User: The target is the exodeoxyribonuclease 7 small subunit from Actinomycetes.

Target sequence: MSRSAPRATPPTEPAEAPAQQGDPVSYEAARDELADVVGRLEAGGLSLEESLTLWERGEHLAAVCTRLLAGARSRVEDVLARAEAADED

Starting nanobody, numbered sequentially: QVQLQESGGGLVQAGGSLRLSCAASGSTSRLKRFGWYRQAPGKEREQVAGIFYDYLERYADSVKGRFTISRDNDTVYLQMNSLKPEDTAVYYCAASETYTSWEEEYFKYWGQGTQVTVSS

In silico complex, binder last:
């Protein structure tokens, strides 16, 4: 059997979480929840298991923020492209 | 402001189950934590469960393994299984806009309570 092709791992782009039921519906909501998660971690008094739960939630929220910002950037780019097309007419 | 309304209390036999609900209304977007408290006649009010957002839960030792707190948007639940006569109390829902402490003094909003009675 030939060697399977080496798995080239491309440079990791920031993880972008898919939308999930129960995710914050806006960038501002995700940002605010992330700030609360960080604040709770910084306040201390958590078990290891509780800290890991919050850490995992925080990683997820950061990815949600990245997804929502990428969507906003794409919409701005579309608006600008349409404005340029209209001006050329 | 915020209003909390409990429901689901009642009379149940020992070993039975009840599910309490707490509906939050008003300016609820800033609520970060909910708790269930209970007070039996002649006793001090005690926290039985707490939840941060919808994913970090805490329980009093006396109810661990029997009670489960959960949250769905602006509604908080307390599933109570394997009920004992000692669980007889008025149960209160409480909510907080802060994230740092489970102490009762940091819960700003309170419901009026729902009676749970467990008969032997």
């Amino acid at each position: 059997m030939s060697r399977s092709a080496p798995r080239a791992t491309p440079p990791t782009e920031p993880a972008e979480a898919p939308a999930q039921q129960g995710d914050p519906v806006s960038y501002e909501a995700a940002r605010d929840e992330l700030a609360d998660v960080v604040g709770r971690l910084e306040a201390g008094g958590l078990s290891l298991e509780e800290s890991l739960t919050l850490w995992e939630r925080g990683e997820h929220l950061a990815a949600v923020c990245t997804r929502l910002l990428a969507g906003a950037r794409s919409r701005v780019e579309d608006v600008l492209a349409r404005a340029e097309a209209a001006d050329e007419d | 402001q915020v209003q909390l309304q409990e429901s689901g209390g009642g009379l149940v036999q020992a070993g039975g189950s009840l599910r309490l609900s707490c509906a939050a209304s008003g300016s609820t977007s800033r609520l970060k934590r909910f708790g269930w408290y209970r007070q039996a006649p002649g006793k001090e009010r005690e926290q039985v469960a707490g939840i941060f957002y919808d994913y970090l839960e805490r329980y009093a030792d006396s109810v661990k393994g029997r009670f489960t707190i959960s949250r769905d948007n602006d509604t908080v639940y307390l599933q109570m299984n394997s009920l004992k006569p000692e669980d007889t109390a008025v149960y209160y829902c409480a909510a907080s806009e802060t994230y740092t402490s489970w102490e009762e003094e940091y819960f700003k909003y309170w419901g009026q309570g729902t009676q749970v009675t467990v008969s032997s």

Reply: All structures and outcomes here are computed predictions, not measurements.

User: Which direction does binding move with Y99→T?

Reply: Upward, in the prediction. In CDR3, Y99 lies against target D36, G39 and R40, with a backbone hydrogen bond to R40. Threonine keeps only D36, so the lost contacts don't explain the gain, though a smaller side chain may fit more easily. This design becomes the incumbent.

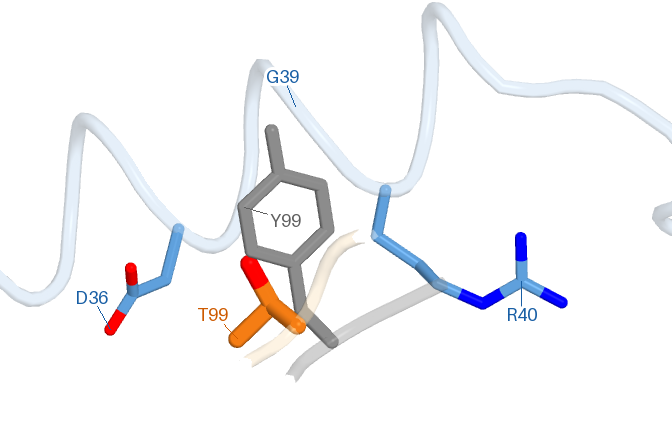
Y99→T beside target D36, G39 and R40, with the old side chain gray, the new one orange and target residues blue. Throughout, dashed lines are the polar contacts of just the one model drawn; the text counts only contacts that most of the models share.

User: Would skipping F52→Y/E105→S mean missing a better binder?

Reply: No, predicted binding falls sharply, and no reliable pose emerges. F52 in CDR2 nestles against target D36, V37, R40 and L54, while E105 in CDR3 has no lasting contact. Burying a hydroxyl at 52 may be costly, but the substitutions aren't separated.

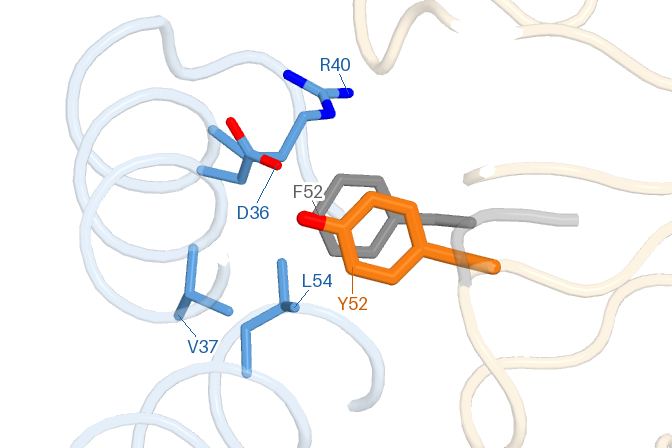
F52→Y with target D36, V37, R40 and L54.

User: Weaker or stronger: the binder with Y53→N?

Reply: Much weaker, as modelled. Y53 in CDR2 rests on target E33 and D36 and hydrogen-bonds to D36. With asparagine the binder can't be placed confidently, suggesting that a short polar group cannot replace the ring's surface and reach.

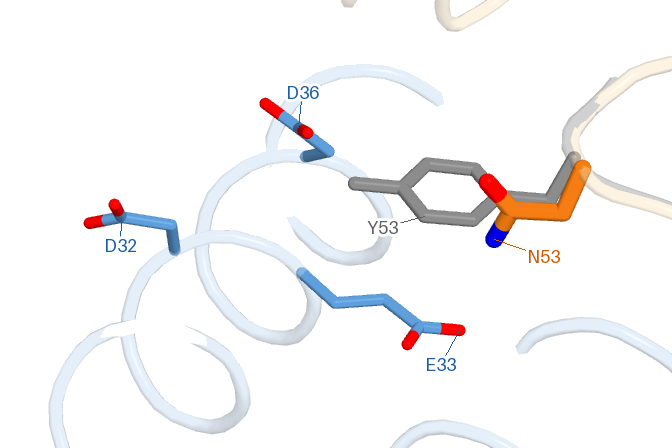
Y53→N overlaid on the incumbent's pose, near target D32, E33 and D36.

User: Which way does binding go with T100→R?

Reply: Nowhere; the prediction stays about flat. T100 in CDR3 has no consistent contact, and arginine only grazes target R40, apparently too lightly to matter. The incumbent keeps T100.

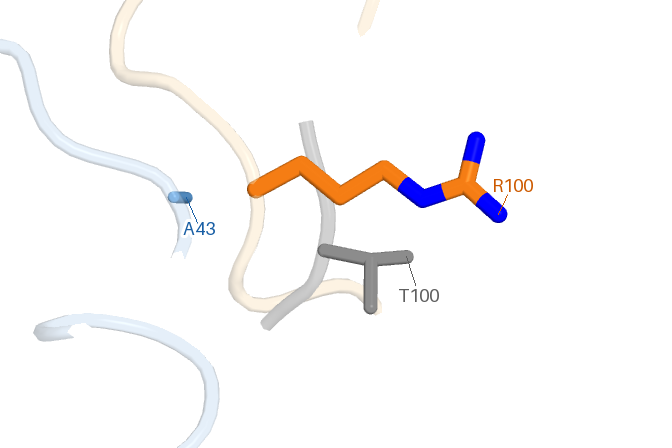
T100→R near target A43.

User: If I drop D54→S/S101→G/K108→D, do I miss a better binder?

Reply: Yes, it is predicted to bind better, and all three substitutions carry forward. None of these positions, 54 in CDR2 and the others in CDR3, steadily touches the target before or after. However, binder Y55 gains packing, notably on target V37 and L54. The loop may settle differently, but no single substitution can take the credit.

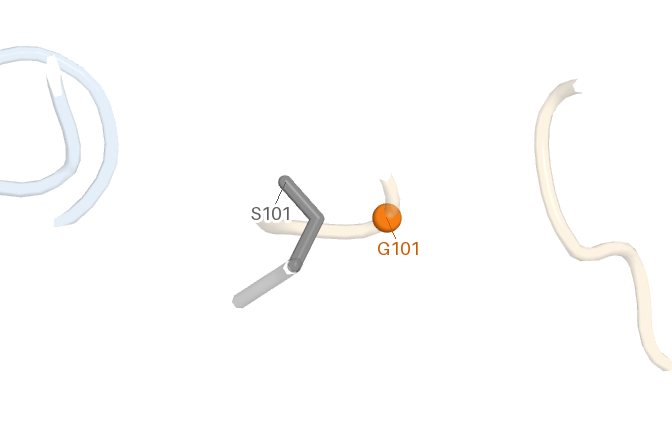
S101→G, with no target residue close enough to draw.

User: Is K32→L/T99→S weaker or stronger?

Reply: Far weaker by prediction, and the pose changes. Binder K32 in CDR1 forms a salt bridge with target D36, which T99 also touches. Afterwards, leucine meets target R40 and serine meets L46. Losing the charge pair is a plausible cause, though serine may contribute.

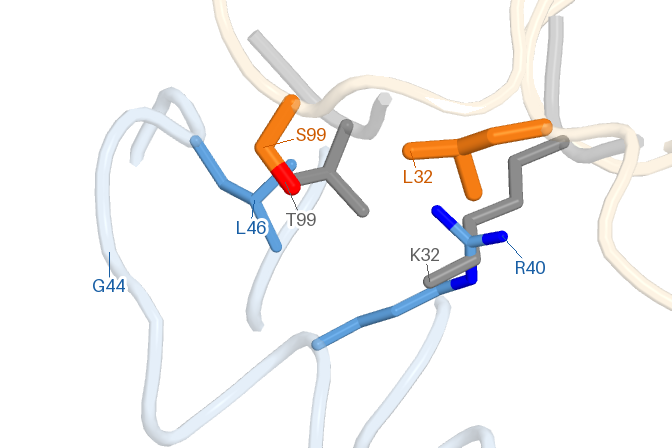
K32→L/T99→S, with the old binder laid onto the new pose, near target R40, G44 and L46.

User: Where does Y53→R/L56→F take binding?

Reply: Steeply downward in the model, with no dependable pose. Y53's fit against target E33 and D36 is given up, as is that of CDR2's L56 against target E50, T53 and L54. Arginine might seem suited to the acidic patch, but either it or the bulkier phenylalanine could be responsible.

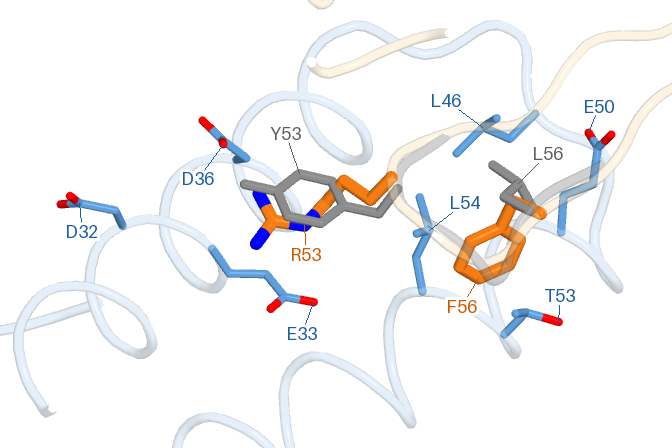
Y53→R/L56→F on the incumbent's pose, near target E33, D36, E50, T53 and L54.

User: Would leaving out Y55→F/L56→A/E57→F cost me a better binder?

Reply: No, expected binding drops heavily, and the placement becomes uncertain. Within CDR2, phenylalanine removes the hydroxyl from Y55, which hydrogen-bonds to target E33. Alanine trims L56's packing surface, and binder E57, which just brushes target E50, turns aromatic. Their effects can't be untangled.

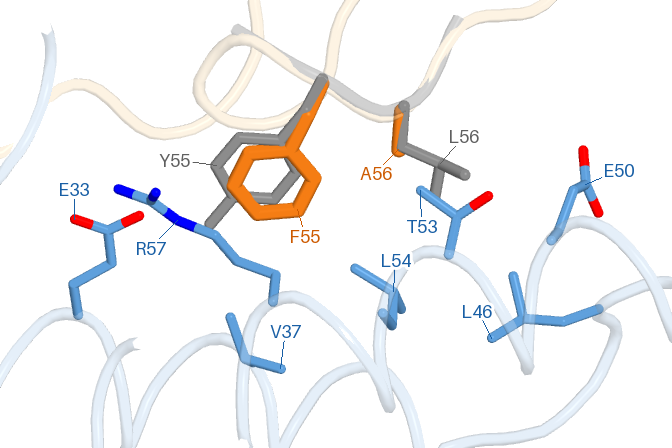
Y55→F/L56→A on the incumbent's pose, near target E33, V37, E50, T53, L54 and R57.

User: Weaker or stronger with Y55→N?

Reply: Much weaker, computationally, with no trustworthy pose. Besides its hydrogen bond, Y55 lies against target E33, V37, L54 and R57. Asparagine is probably too short and polar to cover that partly hydrophobic surface.

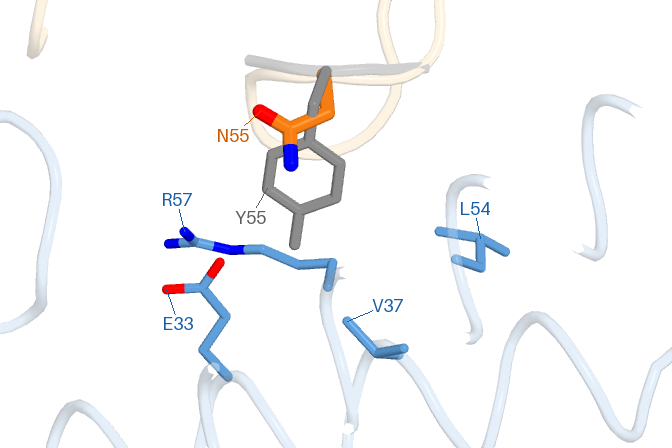
Y55→N on the incumbent's pose, near target E33, V37, L54 and R57.

User: Which direction for Y53→S/E57→N/T99→G?

Reply: Far downward in the prediction, and no convincing pose forms. The side chains of Y53 and T99, both touching target D36, shrink or vanish, while binder E57 has only a glancing contact with target E50 to lose. Removing the ring could suffice, given Y53→N, but it isn't isolated here.

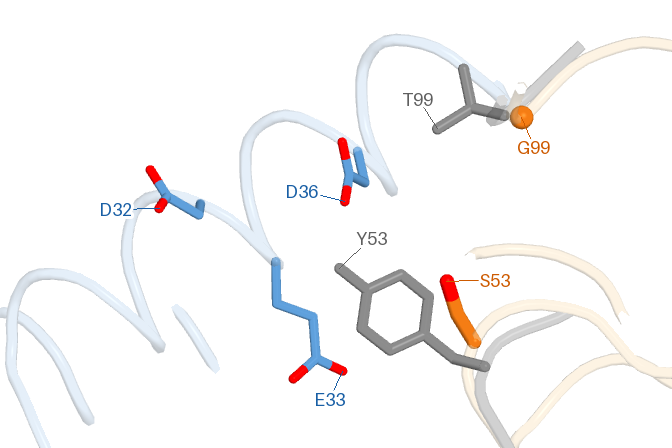
Y53→S/T99→G on the incumbent's pose, near target D32, E33 and D36.

User: Would I miss a better binder by setting aside R58→F?

Reply: No, predicted binding declines. R58 in CDR2 forms a salt bridge with target E50 and a hydrogen bond to the backbone of G45. Phenylalanine trades these for packing on target L46. The polar contacts seem worth more, even though arginine sits near the like charge of target R40.

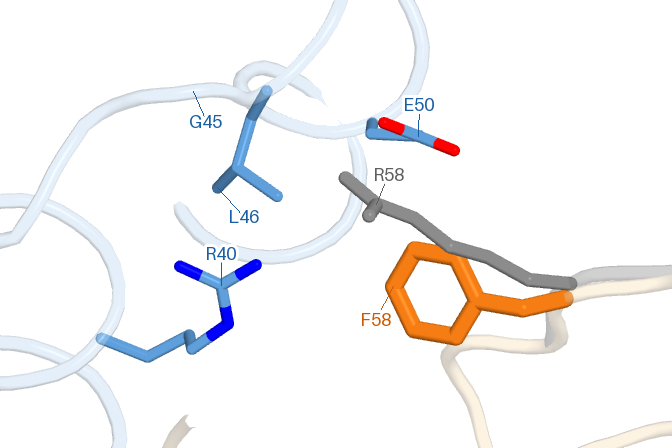
R58→F with target R40, G45, L46 and E50.

User: Does F52→E come out weaker or stronger?

Reply: Far weaker, as computed. Glutamate gains a salt bridge with target R40 but loses the ring's packing on D36, V37, R40 and L54. The pose shifts: binder K32 stops packing on target D36, L56 leaves target E50, and binder R33 approaches the like-charged R40. One charge pair apparently cannot replace this hydrophobic anchor.

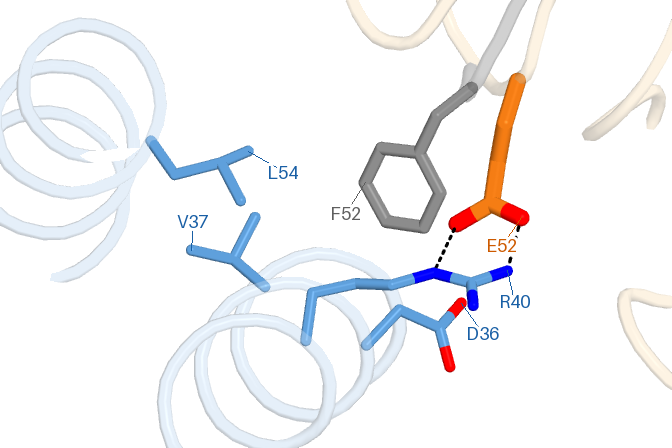
F52→E with target D36, V37, R40 and L54.

User: How does binding move with L56→F/R58→Y?

Reply: Sharply downward, the model says, leaving no credible pose. Tyrosine cannot reproduce R58's salt bridge with target E50, and phenylalanine may crowd L56's place against E50, T53 and L54. Either or both could matter.

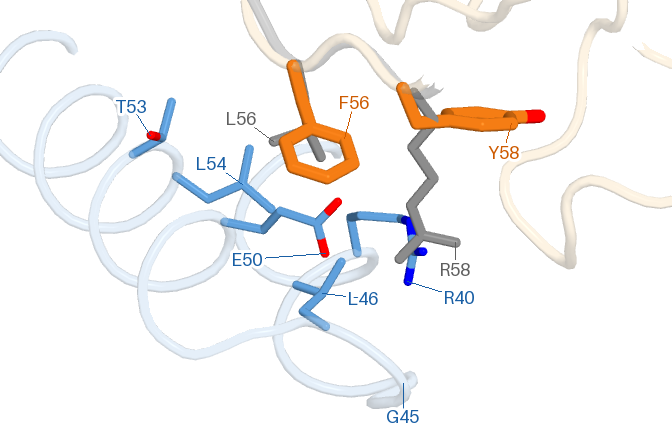
L56→F/R58→Y on the incumbent's pose, near target G45, E50, T53 and L54.

User: And if I drop F52→I/Y53→H/L56→V, is a better binder lost?

Reply: No, it is predicted to bind much worse and has no settled pose. All three side chains shrink, where the originals span the target from E33 and D36 to L54. Broadly similar chemistry seems insufficient without the shape, though no one position can be blamed.

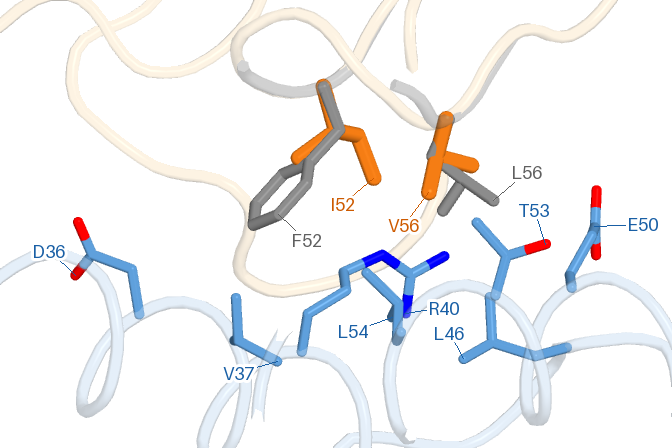
F52→I/L56→V on the incumbent's pose, near target D36, V37, R40, E50, T53 and L54.

User: Weaker or stronger: Y53→D?

Reply: Much weaker in the prediction, without a reliable placement. Like asparagine, aspartate lacks the ring that rests on target E33 and D36, and its negative charge probably also repels them.

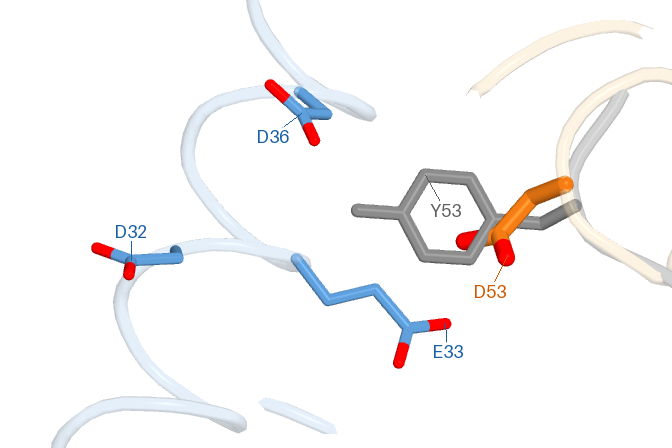
Y53→D on the incumbent's pose, near target D32, E33 and D36.

User: Which direction does binding take with E57→T/T99→I?

Reply: Upward, as modelled, making this the incumbent. Binder position 57 skims target E50 before and after, while isoleucine keeps the contact with target D36 and adds G39. Extra packing may help, as may removing an acid near E50, but neither substitution is tested alone.

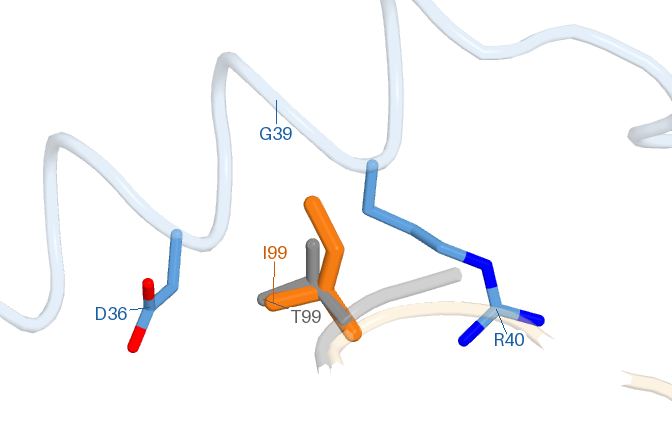
T99→I with target D36, G39 and R40.

User: Which design is best overall, and what does this target want?

Reply: The best carries D54→S/E57→T/Y99→I/S101→G/K108→D. It is predicted to bind far better than the start, with moderate confidence in its interface.

Final sequence: QVQLQESGGGLVQAGGSLRLSCAASGSTSRLKRFGWYRQAPGKEREQVAGIFYSYLTRYADSVKGRFTISRDNDTVYLQMNSLKPEDTAVYYCAASETITGWEEEYFDYWGQGTQVTVSS

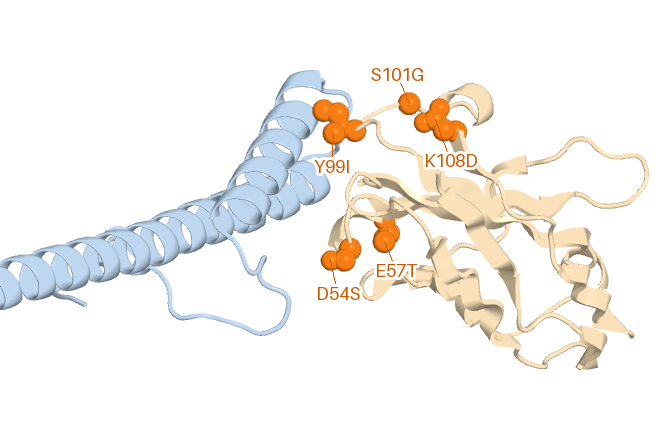
The final complex, with the target pale blue, the binder pale orange and side chains that differ from the start as orange spheres.

The predictions favor keeping the CDR2 core against the target's helices. That means hydrophobic F52 on target D36, V37, R40 and L54, and the tyrosines Y53 and Y55, which combine ring packing with hydrogen bonds to target D36 and E33 respectively. Positive side chains at binder 32 and 58 pair with target D36 and E50, and leucine at 56 covers target E50 and L54, although K32 and L56 are only ever changed alongside other residues.

The gains come around that core, with a compact, branched side chain at 99 and substitutions at positions with little or no contact. The predictions argue against an acid at 52, short polar residues at 53 or 55, and trading R58's polar contacts for an aromatic ring.